Mutating an antibody Fv against a bacterial DUF4143 domain-containing protein

Target, a DUF4143 domain-containing protein: MVSAPEGTHASYWRTSGGAEIDLLLELPVGERWAIEIKRSLAPSPSRDFHKACDDLKPQHRFVVYPGSERFPVRAGAEAIPPVILAAELTALRK

Starting Fv, with heavy (HC) and light (LC) chains each numbered sequentially: VH: EVQLVQSGAEVKKPGESLKISCKGSGYTFTSYFIGWVRQMPGKGLEWMGIIHIGKSKARYSPSFQGQVTISADKSISTAYLQWSSLKASDTAMYYCAREDANGYFRGMDIWGQGTMVTVSS VL: DIQMTQSPSTLSASVGDRVTITCRASQSISDELAWYQQRPGKAPKLLIYKASSLQSGVPSRFSGSGSGTEFTLTISSLQPDDFATYYCQHLGYLTLQDTFGQGTKVEIK

Computed backbone of the complex, before any changes:
Amino acid sequence: MVSAPEGTHASYWRTSGGAEIDLLLELPVGERWAIEIKRSLAPSPSRDFHKACDDLKPQHRFVVYPGSERFPVRAGAEAIPPVILAAELTALRK
Amino acid sequence: EVQLVQSGAEVKKPGESLKISCKGSGYTFTSYFIGWVRQMPGKGLEWMGIIHIGKSKARYSPSFQGQVTISADKSISTAYLQWSSLKASDTAMYYCAREDANGYFRGMDIWGQGTMVTVSS
Amino acid sequence: DIQMTQSPSTLSASVGDRVTITCRASQSISDELAWYQQRPGKAPKLLIYKASSLQSGVPSRFSGSGSGTEFTLTISSLQPDDFATYYCQHLGYLTLQDTFGQGTKVEIK
Repeated sequence: MVSAPEGTHASYWRTSGGAEIDLLLELPVGERWAIEIKRSLAPSPSRDFHKACDDLKPQHRFVVYPGSERFPVRAGAEAIPPVILAAELTALRK
Repeated sequence: EVQLVQSGAEVKKPGESLKISCKGSGYTFTSYFIGWVRQMPGKGLEWMGIIHIGKSKARYSPSFQGQVTISADKSISTAYLQWSSLKASDTAMYYCAREDANGYFRGMDIWGQGTMVTVSS
Repeated sequence: DIQMTQSPSTLSASVGDRVTITCRASQSISDELAWYQQRPGKAPKLLIYKASSLQSGVPSRFSGSGSGTEFTLTISSLQPDDFATYYCQHLGYLTLQDTFGQGTKVEIK
């Protein structure tokens, strides 16, 4: 369960060119976290997610996946388990 | 000029330790991965592993996990490949190469000159 | 785990020939593939990334095509400098696990 800071807004986001972000978090301090959700360890990246992020320029690009560790991947993103992402959001609460 | 310069050739005996280096210049070192590639004499290229310099996180090919350590020192723009106990089968050419960590699957665009490691009795 | 199989292993050709080298992935890898050239005694050199994008400074006689599981590198008119060994590489995403093909040596006929 994700426990975000108060004032966080969650949305789906789409560029003018049609590229999509599954989940965009807009945190109270103005940071944007772009999140793609993967159900398996698929070998192919989501090209649309990365195109959308190039336009949006979020502070963080996360790929949520059903693994056990977080680590950097290509295209400026981080692979992250849901429980670790939730812990990151909880740590930002005041 | 963008370059990767590797440390010089090594002649070692089985059981000895070794740390070889790969120094980057002419670019923002922390924005790149450094990958390590082995080429045994007369053989093809083998991907050993990669380190995200900025995040100081390494990942290894299953064939090399536990066999080598990949690390970096950001303050001197240098990546390392390290063995605690060399074997004769470690005799090979070792290349480092960079890859843009933020670009979309750009491949290894700049390679070091290689470090020849010879391990024999 | 993704395996990359190149064919042929060795190919004999003459200057001016059109040369095609094939790389097959054991499962779909989209366009996550690069091609390299290695001349004897030299470090590899990047030719193609994203299956078909030509790296800066690489002559236009080199081209890449394919997606999914089948990829080709084509040299439209072989030059003396093109006698070398060619490798494909899969660039893994979430696993961050890469694999080289076994290589294709292009020799003078």

Every structure and outcome here came from computational prediction, and none was measured in a laboratory.

Trial 1. HC Gly103 to Pro and LC Tyr93 to Pro were predicted to destabilize the complex severely. HC Gly103 had hydrogen-bonded through its backbone to target Ala75, while LC Tyr93 had rested against target Pro45, His50 and Val73 and hydrogen-bonded to His50. The variant could not be placed reliably. Proline restricts the backbone and lacks an amide hydrogen, so either CDR3 loop may have been distorted.

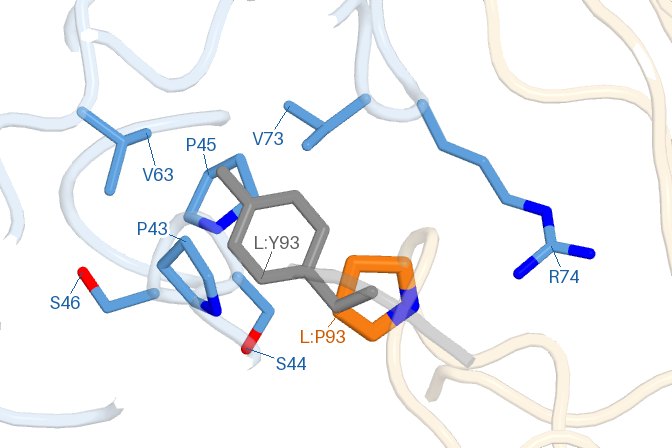
LC Tyr93 to Pro near target Pro45, Val73 and Arg74, with the old side chain gray, the new one orange and target residues blue. In every panel, a dashed line is a polar contact in that particular model; a bond that most other predictions lack is treated as absent in the text.

Trial 2. With HC His52 to Arg and HC Glu99 to Leu, predicted affinity fell sharply. HC His52, in CDR-H2, had touched target Pro72, and HC Glu99, in CDR-H3, had formed a salt bridge with target Arg74. No dependable binding mode emerged. Leucine cannot balance an arginine's charge, a plausible cause, though the longer side chain at HC 52 may also have interfered.

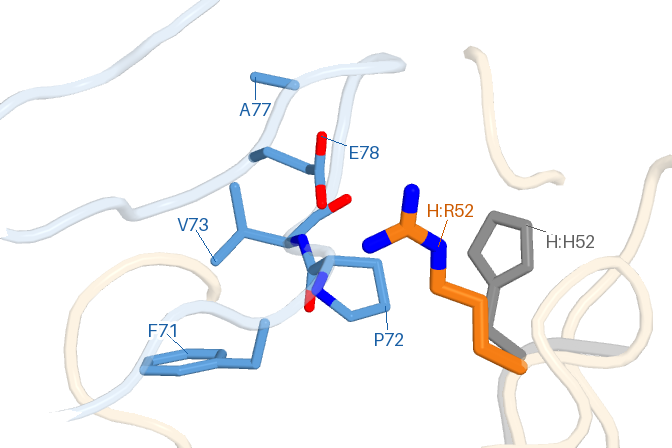
HC His52 to Arg, superimposed on the earlier pose near target Phe71 and Pro72.

Trial 3. HC Ala101 to Trp with LC Leu91 to Glu scored below the running best. The tryptophan kept the backbone hydrogen bonds to target Ala75 and Gly76 and added others to Val73 and Ala77. LC Glu91 lay against target Arg74, as leucine had, without forming a salt bridge. HC Gly103 lost its bond to Ala75, and HC Phe105 and LC Glu32 left target Pro45, losses that may have outweighed the gains.

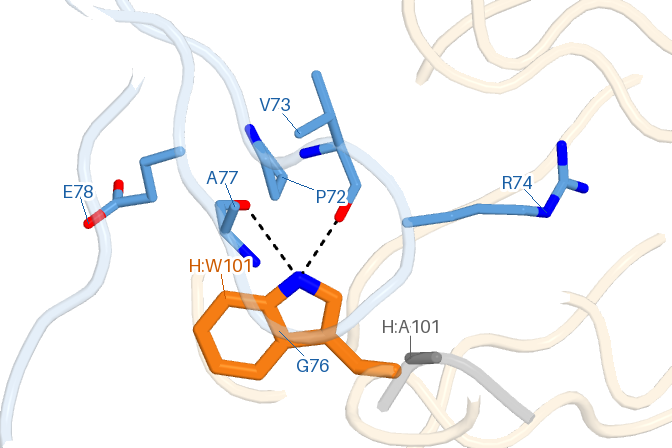
HC Ala101 to Trp beside target Val73, Gly76 and Ala77.

Trial 4. Predicted affinity decreased with HC Lys57 to Asp, HC Ala101 to Pro and LC Leu96 to Tyr. HC Asp57 touched target Phe71 as well as Pro72, and HC Pro101 preserved the backbone bonds. LC Tyr96, however, moved from target Arg74 to Leu41 and Phe71, and HC Phe33 also lost Arg74. A looser enclosure of that arginine was one possible cost.

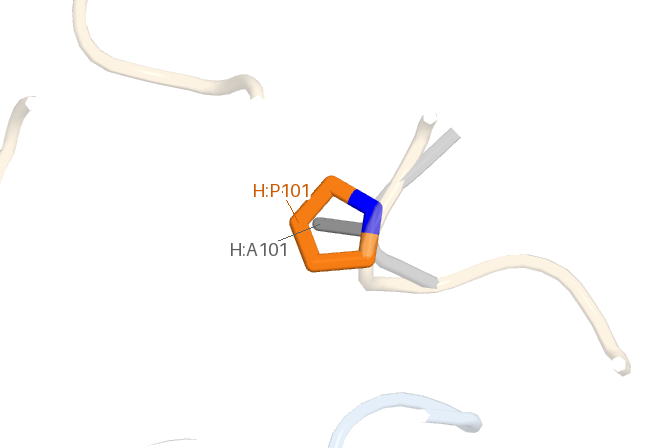
HC Ala101 to Pro, with no target residue near enough to be drawn.

Trial 5. A variant carrying HC Tyr104 to Ala, LC Gly92 to Arg and LC Tyr93 to Gly was predicted to bind more weakly. LC Arg92 retained the backbone hydrogen bond to target Arg74. HC Ala104 gave up target Arg47 and His50 and merely grazed Ala75, while LC Gly93 only brushed Val73 and Arg74. Removing both rings probably left the surface around target His50 poorly covered.

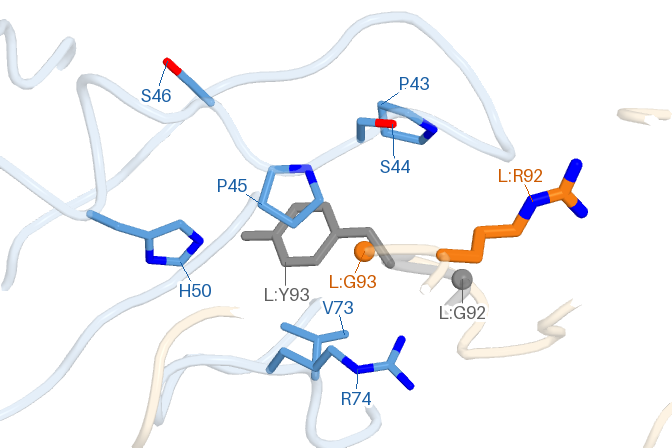
LC Tyr93 to Gly and LC Gly92 to Arg near target Pro45, His50 and Arg74.

Trial 6. HC Lys57 to Trp and LC Leu96 to Gln lowered predicted affinity. The tryptophan extended the contact with target Pro72 to Phe71, but the glutamine abandoned target Arg74 for a faint contact with Ala42. The HC Gly103 bond to target Ala75 disappeared, as did the HC Phe105 and LC Glu32 contacts with Pro45. Polar glutamine may have been a poor replacement for leucine alongside the arginine.

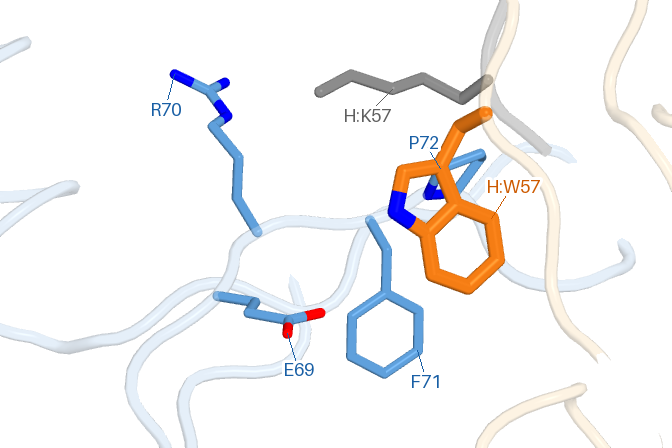
HC Lys57 to Trp beside target Phe71 and Pro72.

Trial 7. HC Ala101 to Glu together with LC Asp98 to Lys scored far below the running best. HC Ala101 had bonded to the target backbone at Ala75 and Gly76, and LC Asp98 had made a salt bridge with Arg74. The variant's placement was uncertain. A lysine there would be expected to repel the arginine, although the glutamate's effect could not be separated out.

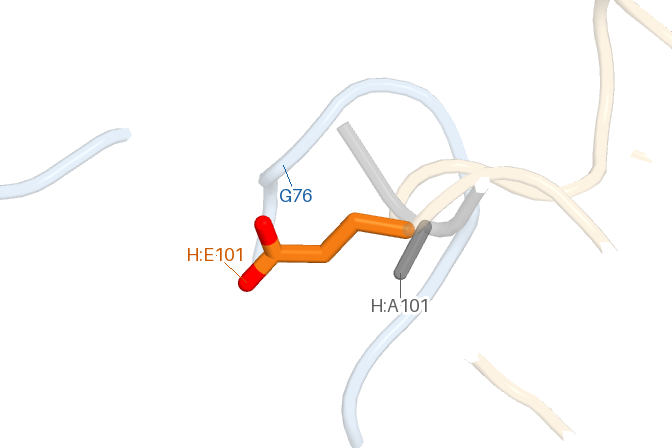
HC Ala101 to Glu, overlaid on the earlier pose near target Gly76.

Trial 8. For HC Lys57 to Leu and LC Leu94 to Phe, predicted affinity dropped steeply. HC Leu57 spread from target Pro72 to Arg70, Phe71 and Glu78. LC Phe94 kept target Val63 but exchanged Tyr65 for Val73 and Ala79. Neighbouring contacts with target Pro72, Ala75 and Pro45 were lost. The bulky ring may have shifted the Fv, though the contacts did not fully explain so large a drop.

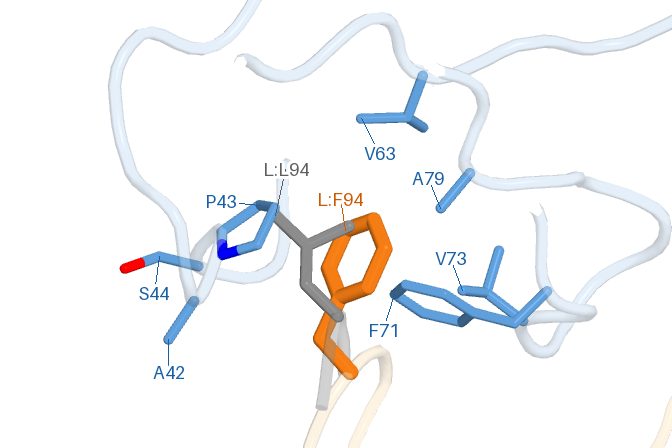
LC Leu94 to Phe among target Val63, Val73 and Ala79.

Trial 9. HC Arg106 to Glu, LC Ser30 to Asp and LC Tyr93 to Phe were predicted to destabilize the complex. HC 106 made no lasting contact before or after, and LC Asp30 only skimmed target Arg47. LC Phe93 kept the ring contacts and added target Arg74 but, lacking a hydroxyl, lost the hydrogen bond to His50. That loss may have contributed, along with HC Phe105 and LC Glu32 leaving target Pro45.

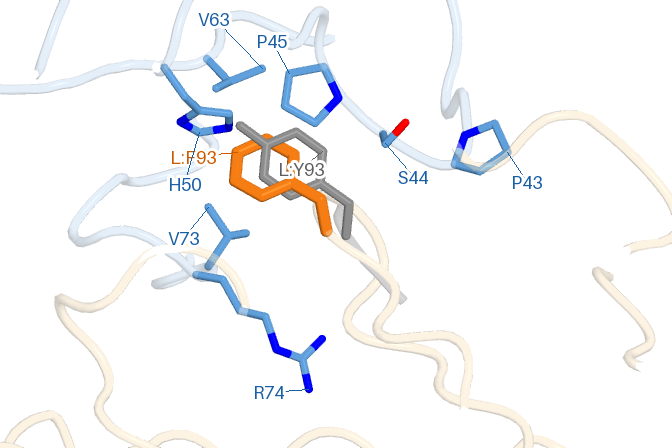
LC Tyr93 to Phe near target Pro45, His50 and Val73.

Trial 10. The Fv with HC Phe105 to Tyr and LC Asp31 to Tyr was predicted to bind more weakly. HC Tyr105 held target Arg74 but lost Pro45, and LC Leu96 slipped off Arg74. In CDR-L1, the salt bridge from LC Asp31 to target Arg47 gave way to a glancing contact. A new bridge from HC Arg59 to target Glu69 apparently did not compensate.

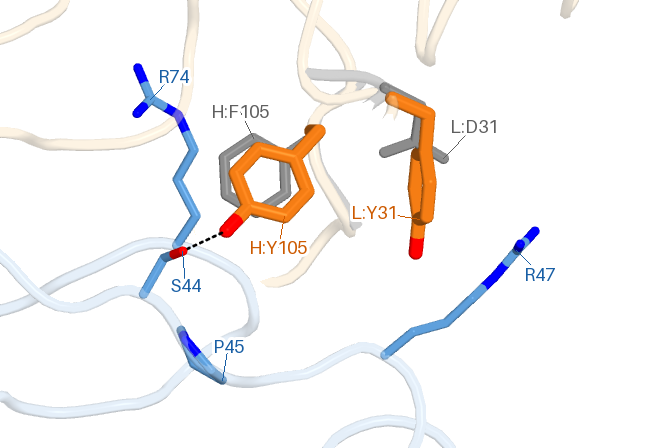
HC Phe105 to Tyr and LC Asp31 to Tyr near target Pro45, Arg47 and Arg74.

Trial 11. LC Glu32 to Ile and LC Asp98 to Ser left predicted affinity essentially unchanged. Isoleucine took over the contact with target Pro45, while serine gave up the salt bridge to Arg74. LC Leu96 gained a backbone hydrogen bond to that arginine, and HC Arg59 paired with target Glu69, perhaps offsetting the loss. The LC Asp98 bridge was thus dispensable in this setting, but the starting design remained the running best.

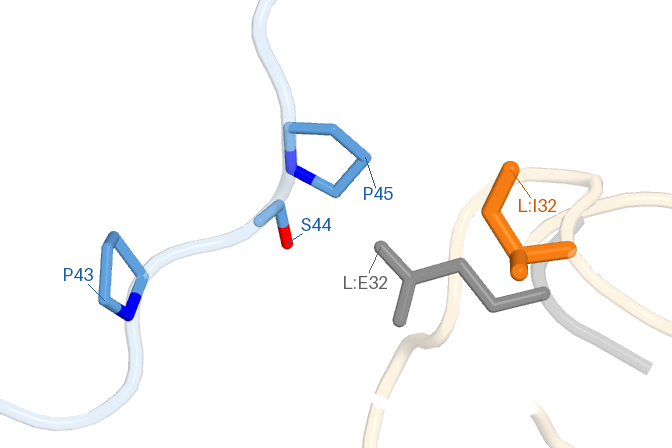
LC Glu32 to Ile beside target Ser44 and Pro45.

Trial 12. Predicted affinity fell after HC Tyr104 to His and LC Tyr93 to Ile. The histidine made no persistent contact where tyrosine had met target Arg47 and His50. The isoleucine shifted to target Arg47 and Arg74, bonding to the latter's backbone but leaving Pro45, His50 and Val73. CDR-H3 also lost its backbone bonds to target Ala75 and Gly76. As in trial 5, smaller residues seemed unable to replace the tyrosine pair.

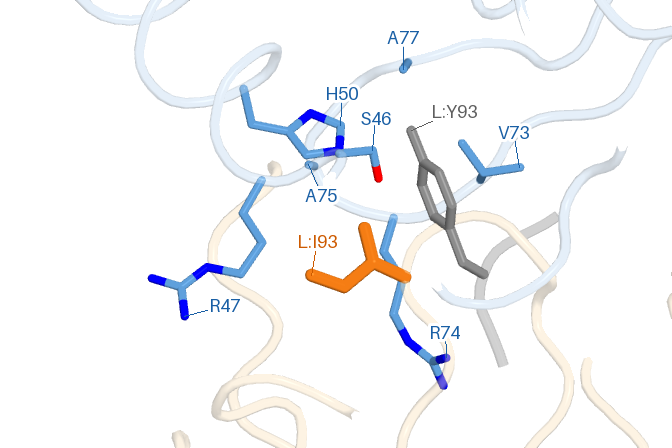
LC Tyr93 to Ile near target Arg47, His50 and Arg74.

Trial 13. LC Asp31 to Ile and LC Glu32 to Tyr were predicted to destabilize the complex greatly. The original residues had bridged to target Arg47 and touched Pro45, respectively, and the variant had no trustworthy pose. Since trial 11 tolerated an uncharged LC 32, the likelier causes were the lost salt bridge, the tyrosine's bulk, or removing both acids together.

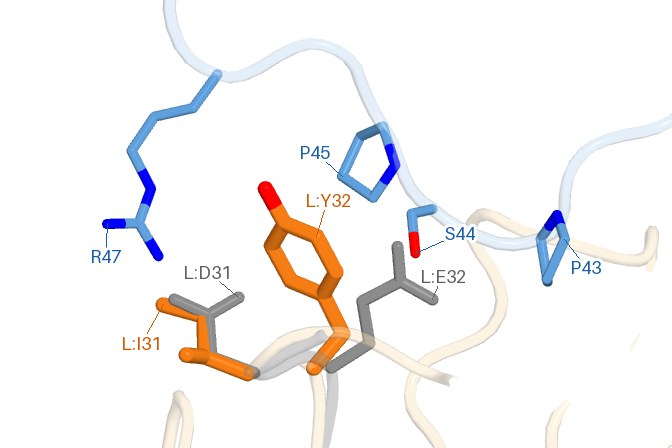
LC Asp31 to Ile and LC Glu32 to Tyr, placed on the earlier pose near target Pro45 and Arg47.

Trial 14. With HC Lys57 to Trp and LC Ile29 to Thr, predicted affinity rose, and this variant became the running best. The tryptophan covered target Phe71 and Pro72, a nonpolar surface suited to its ring. LC Thr29 lightly touched target Ser44, where isoleucine had made no stable contact. The same tryptophan appeared in trial 6, so the partner mutations made the difference: glutamine at LC 96 probably hurt, threonine at LC 29 helped, or both.

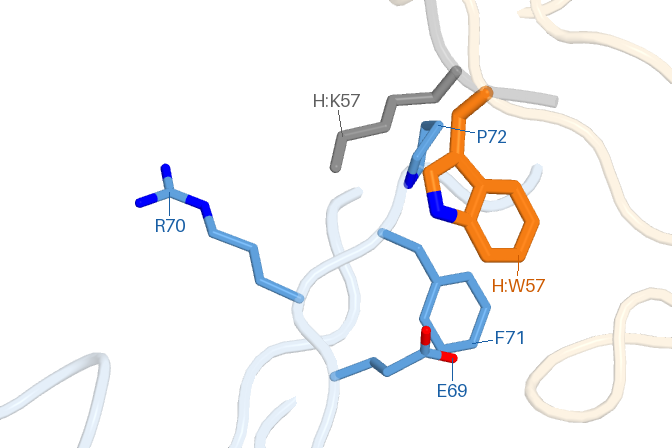
HC Lys57 to Trp next to target Phe71 and Pro72.

Trial 15. HC Trp57 to Leu, HC Gly103 to Lys and LC Leu94 to Val were predicted to stabilize the complex further, and all were carried forward. HC Leu57 kept target Phe71 and Pro72, while HC Lys103 lost the backbone bond to Ala75. LC Val94 retained target Tyr65 and traded Lys38 and Val63 for Pro43, Phe71 and Val73. LC Tyr93 gained a hydrogen bond to target Glu36 and contact with Arg74, and LC Leu96 reached Val73. Compact valine may have let CDR-L3 settle better, in contrast to phenylalanine in trial 8, which also carried HC Leu57.

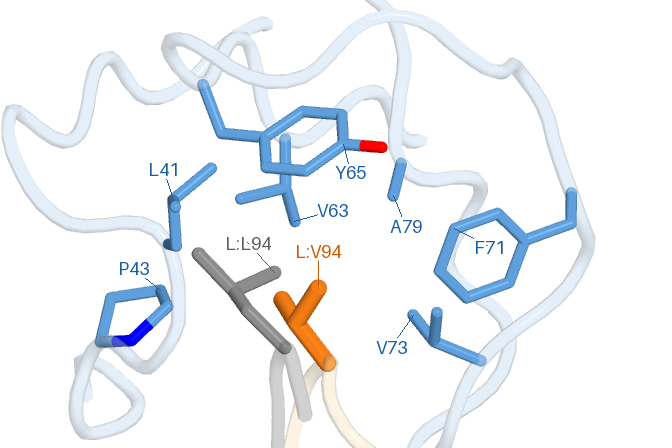
LC Leu94 to Val among target Pro43, Tyr65, Phe71 and Val73.

Trial 16. HC Leu57 to Phe with LC Gly92 to Tyr scored below the new running best. Both positions kept their contacts, with target Phe71 and Pro72 and with Arg74 respectively, and HC Lys55 gained a salt bridge to target Glu78. Yet LC Val94, Thr95 and Leu96 lost target Tyr65, Ala42 and Val73. Replacing flexible glycine may have reshaped CDR-L3.

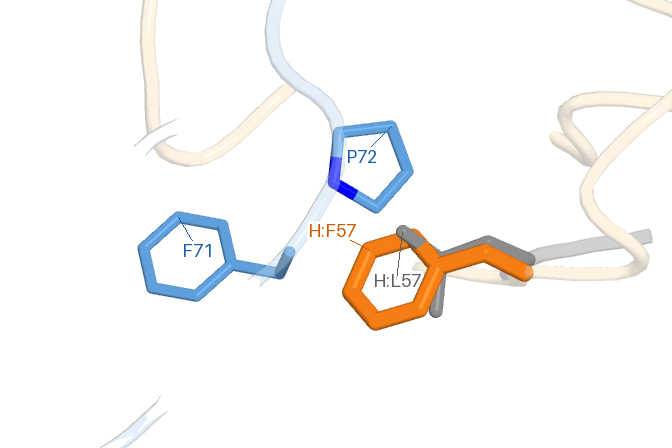
HC Leu57 to Phe against target Phe71 and Pro72.

Trial 17. HC Arg59 to Leu and HC Asn102 to Leu caused a large decrease in predicted affinity, with no reliable placement of the Fv. The arginine had only grazed target Phe71, and the asparagine Ala75 and Gly76. Such light contacts did not explain the outcome.

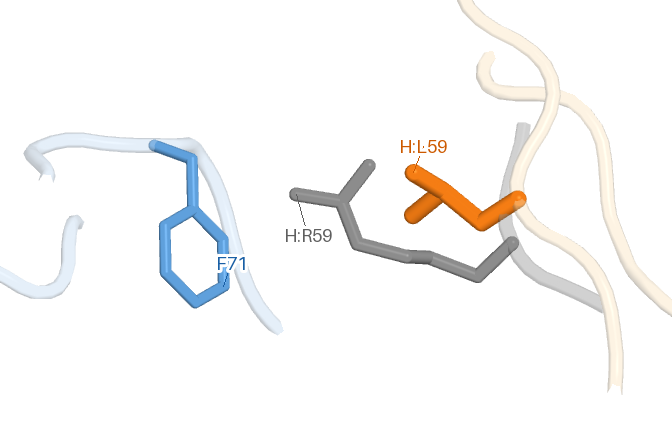
HC Arg59 to Leu, superimposed on the earlier pose near target Phe71.

The best design overall came from trial 15. It was predicted to bind more tightly than the start, with a confidently modelled interface, and carried HC Lys57 to Leu, HC Gly103 to Lys, LC Ile29 to Thr and LC Leu94 to Val.

Final Fv: VH: EVQLVQSGAEVKKPGESLKISCKGSGYTFTSYFIGWVRQMPGKGLEWMGIIHIGKSLARYSPSFQGQVTISADKSISTAYLQWSSLKASDTAMYYCAREDANKYFRGMDIWGQGTMVTVSS VL: DIQMTQSPSTLSASVGDRVTITCRASQSTSDELAWYQQRPGKAPKLLIYKASSLQSGVPSRFSGSGSGTEFTLTISSLQPDDFATYYCQHLGYVTLQDTFGQGTKVEIK

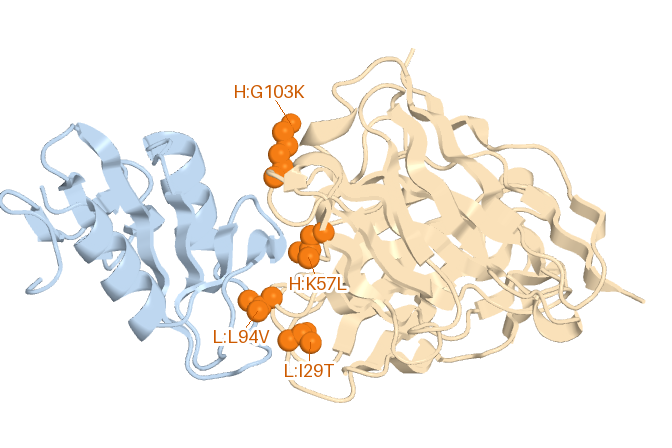
The final complex, with the target pale blue, the binder pale orange and the mutated side chains as orange spheres.

Because mutations were always combined, advice on single positions remains an inference. The predictions favored enclosing target Arg74 with an acid at HC 99, aromatics at HC 33 and 105, and leucines at LC 91 and 96, with LC Asp98 as a useful but replaceable partner. They favored an acid at LC 31 for target Arg47, tyrosines at HC 104 and LC 93 around Pro45 and His50, and backbone bonds from HC 101 to Ala75 and Gly76. Leucine or tryptophan at HC 57 suited target Phe71 and Pro72, and a compact nonpolar residue at LC 94 suited the patch around Tyr65 and Val73.

The predictions disfavored variants that put proline in either CDR3, added bulk at LC 92 or 94, placed a positive charge at LC 98, or removed the acid at HC 99 or LC 31. Extra contacts alone did not ensure higher predicted affinity, especially when those with target Pro45 or Arg74 were lost.